Biochemist: The target is a CesD/SycD/LcrH family type III secretion system chaperone: MSQTTPRDLSGDIAEVVDFVADGGTLAQVLHIDAKEMEAVYAMAYGYYRQARWQEALKAFTFLVAHDQWEKRYLVGRAACLQMLKQYDAALKAYGLAYVLDATDVDVLLHMAECLIGQGKKEEALGLLESVGELAEGKPQFTGQALRAKAMAALLVS

The starting minibinder is: MKRFIEELRRLIEDNPEVFFSDPFEAIFLLEQFVDELEDEEDWEELMEEIREYIRENPDDPEAIFYLIAFAMVSRYDVIEEARRRR

The predicted pose of the binder on its target:
Amino acid sequence: MSQTTPRDLSGDIAEVVDFVADGGTLAQVLHIDAKEMEAVYAMAYGYYRQARWQEALKAFTFLVAHDQWEKRYLVGRAACLQMLKQYDAALKAYGLAYVLDATDVDVLLHMAECLIGQGKKEEALGLLESVGELAEGKPQFTGQALRAKAMAALLVS
Amino acid sequence: MKRFIEELRRLIEDNPEVFFSDPFEAIFLLEQFVDELEDEEDWEELMEEIREYIRENPDDPEAIFYLIAFAMVSRYDVIEEARRRR
């Protein structure tokens, strides 16, 4: 009944464009609630776990399009692109995820993997060094730091 | 390549069964279109063209797809800004 009541942004579409330009989400504009978004996420994750990368990519792309600020959607899309060996696109998506959470050491490792896949050794080494710096003094990142160190050692051998 | 709004319009009009009936595929096609934009000048041009289109055609039932493309392009500003800082 009151579900037809629009948000403040249901009026002038030019105002909707400005809302989006200022960082508003399409889920807000289109009144897609969190339960609906979670259902799509569960489907996308299900496809990913089945190694159905293309189907997962389409579902994660839907999620990112409707909420550009949700890190797990960006990471999910990037992971699909990485598995499909679309490394430039994966790096763009991981890059945005890293902007949203600069403490996400796993994202840096994934980006380094993409750069290695492209043969960009020096750029990969740079990211792997950053993992070591971020992990310094932080026991929760010990595994990631060891992995980064191992990856870097293989690149310089 | 500087007439991105015309290319977007053709994408929508050439695939009515998708844009009318299949929101996952429609979003995927829009993302593929946006992914082909290569630099900040292209992103800014498309965003400006979409603003003008929507202002001139507020009742167009296809305006939602232009808005979706606008939202997709606007996130690249965030990525490019982050690359300049790092």

Structural biologist: All structures and binding effects here are computed estimates, untested by experiment.

Biochemist: Consider F24R/A82L/R86T in the binder. F24 rests against target V40, M43, A59 and F62, while A82 and R86 graze the area around target V99. Does this raise, lower or preserve predicted binding?

Structural biologist: It lowers it, leaving no reliable pose. A charge probably suits that hydrophobic patch poorly, though any of the three substitutions could contribute.

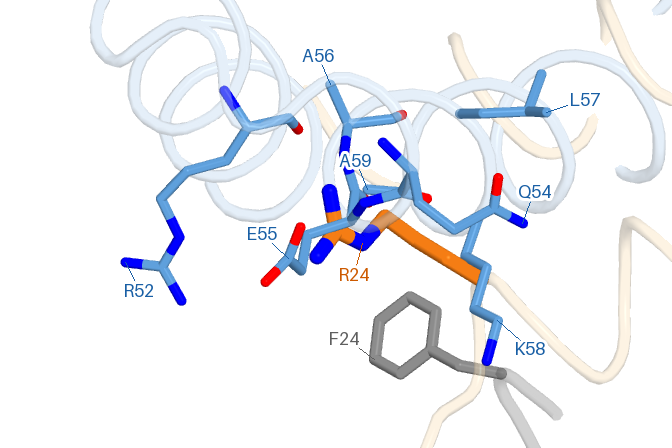
F24R is overlaid on the earlier pose near target K58 and A59, with the old side chain gray, the new one orange and target residues blue. The close-ups each come from a single predicted structure, whose polar contacts are dashed; only those that persist from model to model count as bonds in the text.

Biochemist: Binder F28 lies against target L57 and K58. Does F24V/F28W, changing both phenylalanines, show enhanced affinity over the start?

Structural biologist: No, predicted affinity is diminished, and the placement is uncertain. Valine may underfill the patch, or tryptophan may crowd its neighbors.

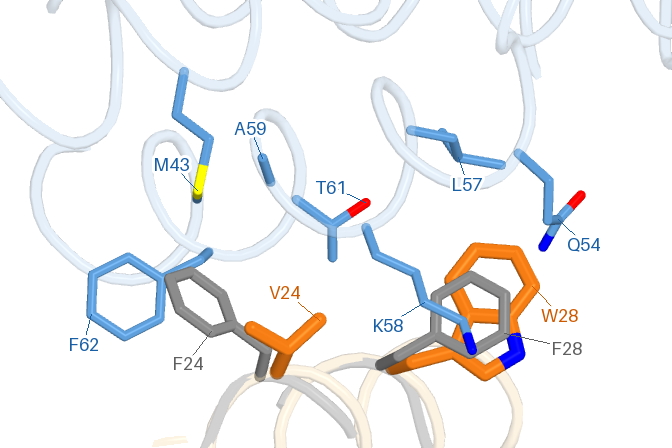
F24V/F28W is overlaid on the earlier pose beside target M43, L57, K58 and F62.

Biochemist: Binder E25 forms a salt bridge with target K58, while P58 and A82 brush target I13 and V99, respectively. Does E25R/P58M/A82F make a better or worse binder?

Structural biologist: A far worse one in the prediction, with no dependable pose. Arginine facing lysine could turn attraction into repulsion, but that change isn't isolated.

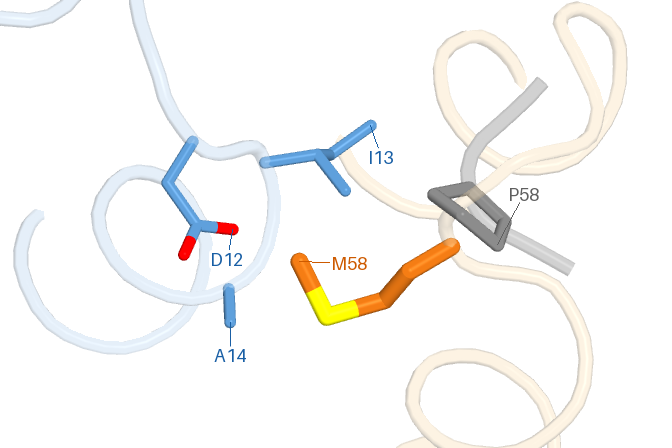
P58M is overlaid on the earlier pose near target I13.

Biochemist: Binder E31 touches target T61 and pairs with target R77; binder I79 meets target L96. Is E31Q/I79L tolerated without loss of affinity?

Structural biologist: Yes, modeled affinity is about unchanged. Glutamine keeps both contacts without the salt bridge, and leucine reaches target V99 as well as L96.

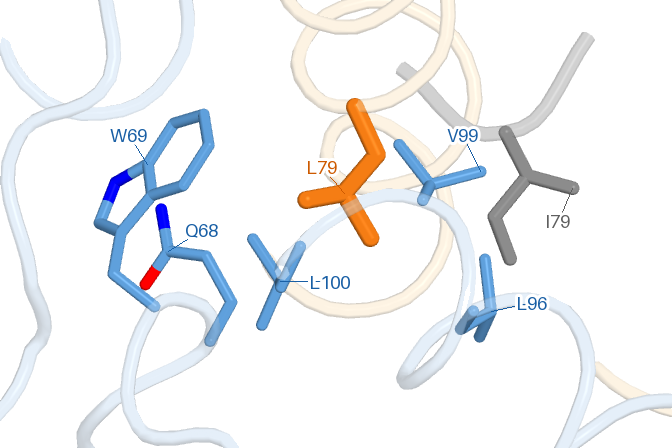
I79L appears near target L96 and V99, with the old binder overlaid on the new pose.

Biochemist: Take E31Q alone, removing the charge that faces target R77. Does it raise, lower or preserve binding?

Structural biologist: It preserves predicted binding. Q31 still lies against target T61 and R77, suggesting that fit matters more than charge here. The start remains the working design.

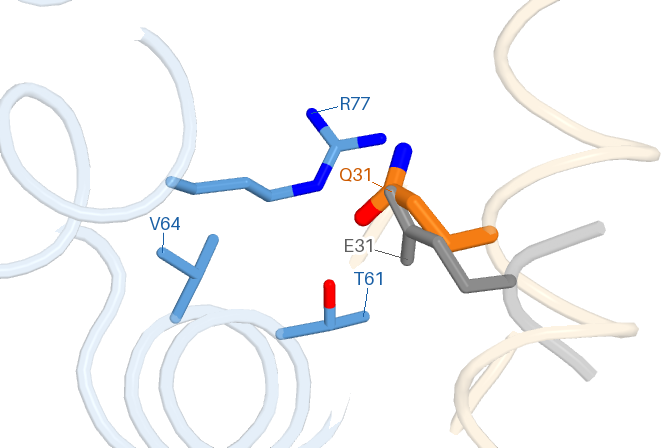
E31Q is shown with target T61, V64 and R77.

Biochemist: Binder F28 contacts target L57 and K58, binder E49 has no steady partner, and binder I64 skims target L30. Does F28Y/E49D/I64Y enhance affinity?

Structural biologist: Yes, predicted affinity is enhanced, and this becomes the working design. Y28 keeps its contacts and hydrogen-bonds to target Q54. Y64 settles against target L30 and hydrogen-bonds to target H66, while D49 remains unengaged. The tyrosines plausibly help by combining packing with polar bonds, though their shares are unknown.

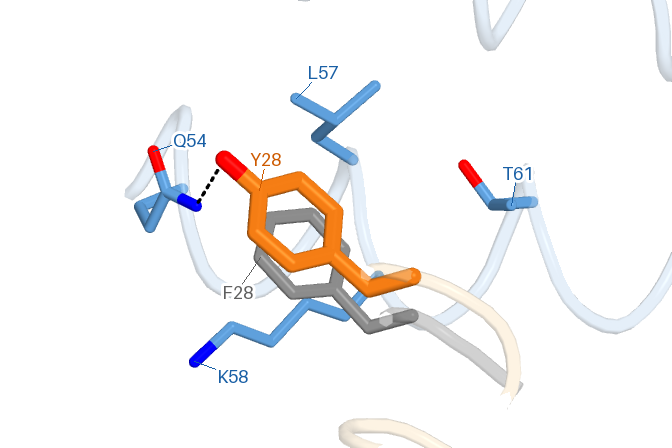
F28Y is shown with target Q54, L57 and K58.

Biochemist: E31I/Y64T replaces the partners of target T61 and R77, and of target L30 and H66. Is that a better or worse binder?

Structural biologist: Much worse, by prediction, with no trustworthy placement. Threonine probably lacks tyrosine's reach, and branched, nonpolar isoleucine may fit less well than glutamate or glutamine.

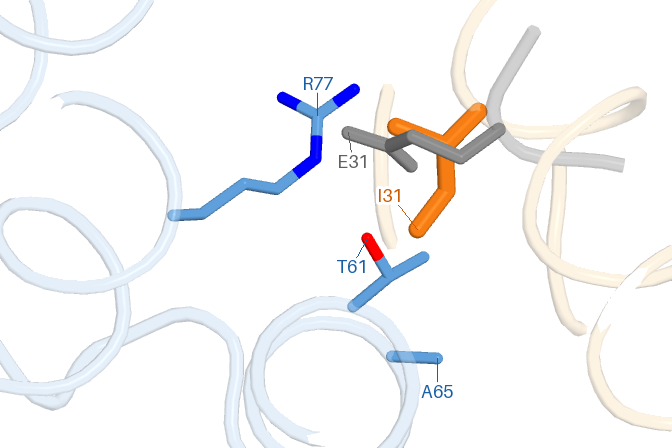
E31I is shown with target T61, A65 and R77.

Biochemist: Binder I27 sits against target T61 and F62. Is I27L tolerated?

Structural biologist: No, predicted affinity falls sharply and the pose becomes uncertain. These side chains have the same size but different branching, so the site seems sensitive to shape.

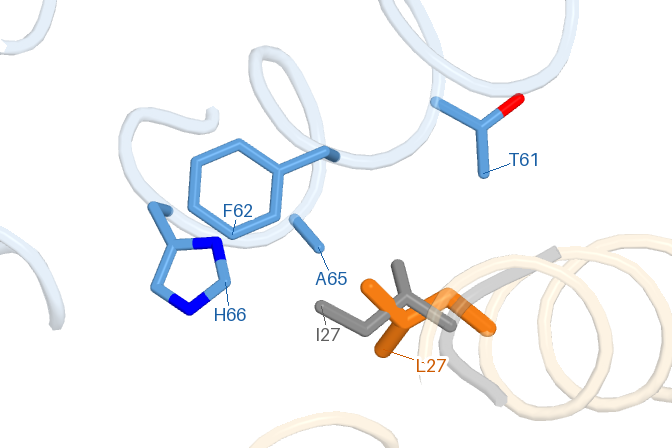
I27L is shown with target T61, F62, A65 and H66.

Biochemist: Consider E25W/I27H, altering that same contact and the salt bridge to target K58. What happens to binding?

Structural biologist: It drops steeply in the model, and no clear pose emerges. Losing the charge pair and introducing bulky rings could both hurt.

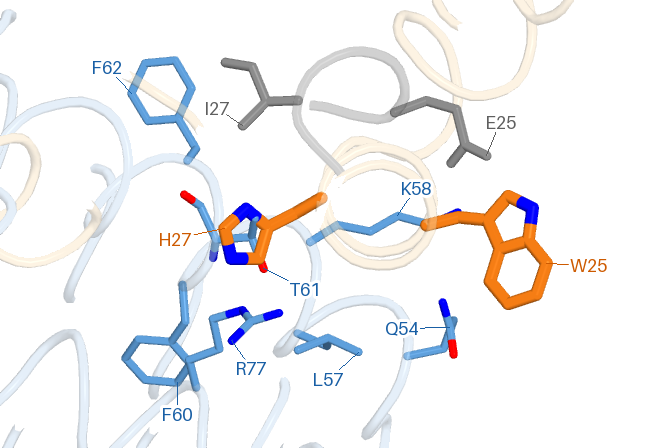
E25W/I27H is overlaid on the earlier pose near target K58, T61 and F62.

Biochemist: Binder L67 nestles against target V16, V17 and L26. Does L67V show enhanced affinity over the working design?

Structural biologist: Yes, computed affinity is enhanced, and the substitution carries forward. V67 meets target I13 instead. A shorter side chain may let the helices settle differently, but the contacts alone don't explain the gain.

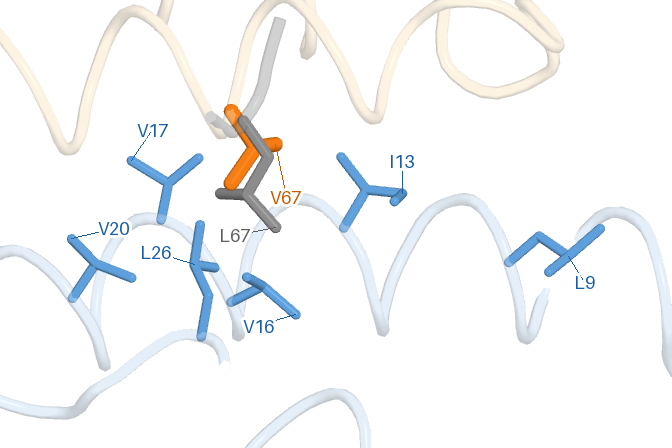
L67V is shown with target I13, V16, V17 and L26.

Biochemist: Binder P58 sits in a loop without steady target contact. Does P58K make a better or worse binder?

Structural biologist: A worse one, as modeled. The lysine only grazes target I13. Although binder R75 is no longer near the like charge of target R77, losing proline's rigidity might cost more.

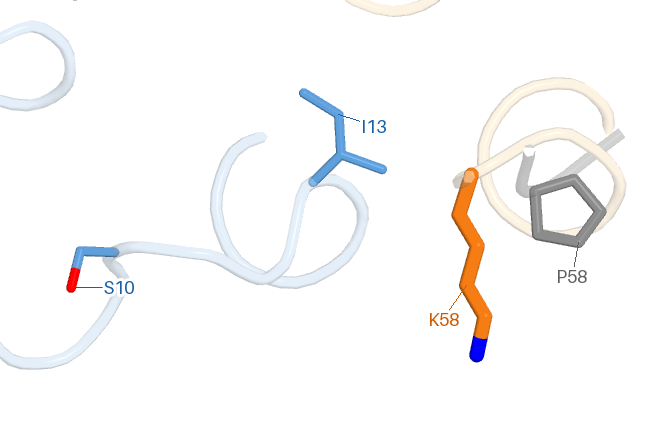
P58K is shown with target S10 and I13.

Biochemist: Binder Y28 hydrogen-bonds to target Q54, while Y76 and R83 lean on target L96 and V99, respectively. Is Y28F/Y76D/R83Q tolerated?

Structural biologist: Yes, expected affinity is comparable, so the working design stays. F28 loses the hydrogen bond, D76 adds a salt bridge to target K92, and Q83 hydrogen-bonds to the backbone of target V99 and L100. Gains and losses may cancel.

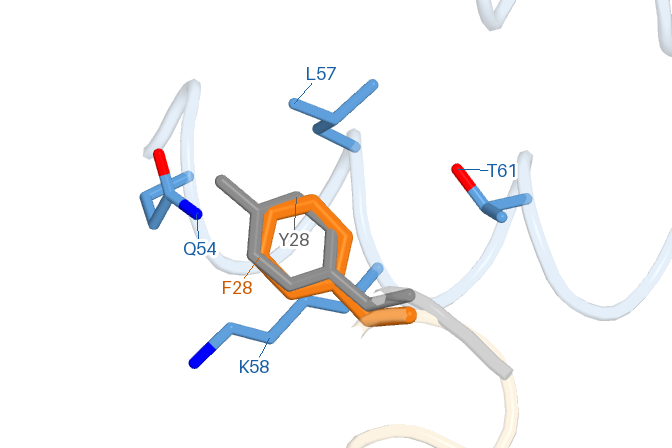
Y28F is shown with target Q54, L57 and K58.

Biochemist: Binder loop residue L37 brushes target K92, Y64 engages target L30 and H66, and F70 covers target V17 and A21. Does L37N/Y64F/F70L raise, lower or preserve binding?

Structural biologist: It greatly lowers predicted binding, leaving the pose unresolved. Removing the hydroxyl at 64 or the ring at 70 could be responsible, but L37N can't be excluded.

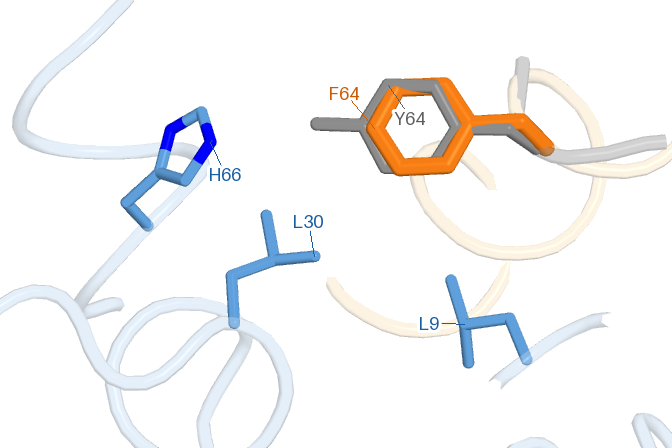
Y64F is shown with target L9, L30 and H66.

Biochemist: Binder I27 contacts target T61 and F62, and V78 contacts target G23 and W69. Does I27K/V78I enhance affinity?

Structural biologist: No, modeled affinity is greatly diminished, with no convincing placement. A long, charged lysine may not fit at 27, though V78I could also interfere.

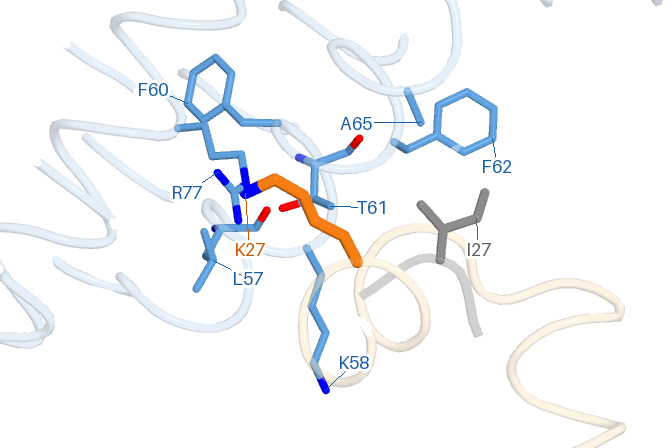
I27K is overlaid on the earlier pose near target T61 and F62.

Biochemist: I27S/I54V changes that same neighbor of target T61 and F62, along with a contact to target I13. Better binder or worse?

Structural biologist: Far better in the prediction, and both substitutions are kept. The smaller residues retain their partners, while binder P23 now presses against target F62 and binder E25 against target K58. Less bulk may permit closer seating, which would fit the results with leucine, histidine and lysine at 27. Neither substitution can take sole credit.

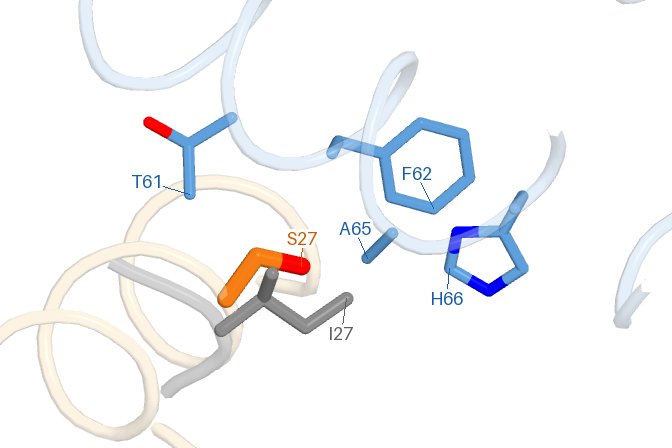
I27S is shown with target T61, F62, A65 and H66.

Biochemist: Binder F70 lies on target V17 and A21, and Y76 on target L96. Is F70Y/Y76D tolerated without loss of affinity?

Structural biologist: Yes, predicted affinity even improves, so both carry forward. They keep those partners, and binder I79 gains contacts with target Q68 and L96, while binder D35 loses its salt bridge to target R77. The helix may pack more favorably, but the two effects can't be separated.

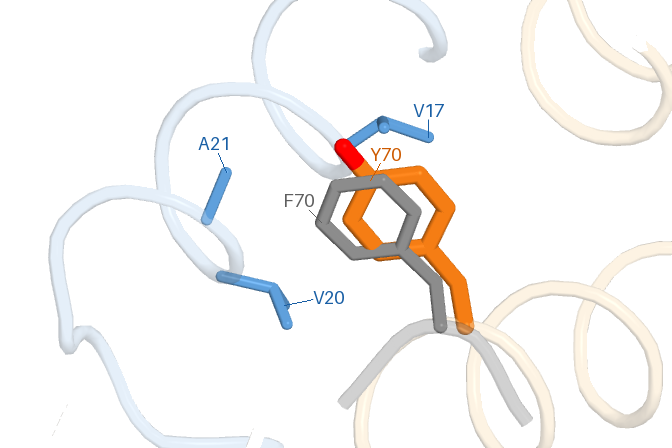
F70Y is shown with target V17, V20 and A21.

Biochemist: Which design is best overall?

Structural biologist: The one carrying I27S/F28Y/E49D/I54V/I64Y/L67V/F70Y/Y76D, predicted to bind far better than the start: MKRFIEELRRLIEDNPEVFFSDPFEASYLLEQFVDELEDEEDWEELMEDIREYVRENPDDPEAYFYVIAYAMVSRDDVIEEARRRR

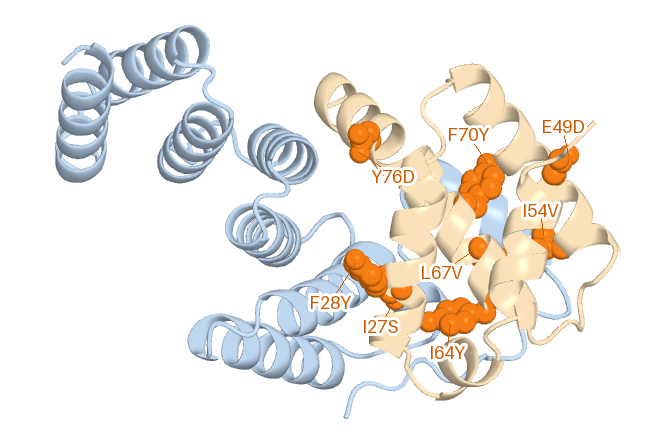
The whole complex shows the target in pale blue and the binder in pale orange, with side chains that differ from the start as orange spheres.

Biochemist: What does this target want from a binder?

Structural biologist: The predictions favor aromatic packing edged with polar bonds. Binder F24 covers target V40, M43, A59 and F62, and binder Y70 covers target V17 and A21. Binder Y28 and Y64 hydrogen-bond to target Q54 and H66, although one comparable design does without the Q54 bond. Hydrophobic binder V78, I79 and A82 gather around target W69.

Binder E25 and R51 supply opposite charges to target K58 and D18, while position 31 accepts glutamate or glutamine. Compact side chains are favored too: valine at binder 67, and serine at 27 together with valine at 54.

The predictions argue against leucine at binder 27 and lysine in place of P58. With less certainty, because those substitutions come in combinations, they also discourage histidine or lysine at 27 and replacing binder F24, E25 or Y64.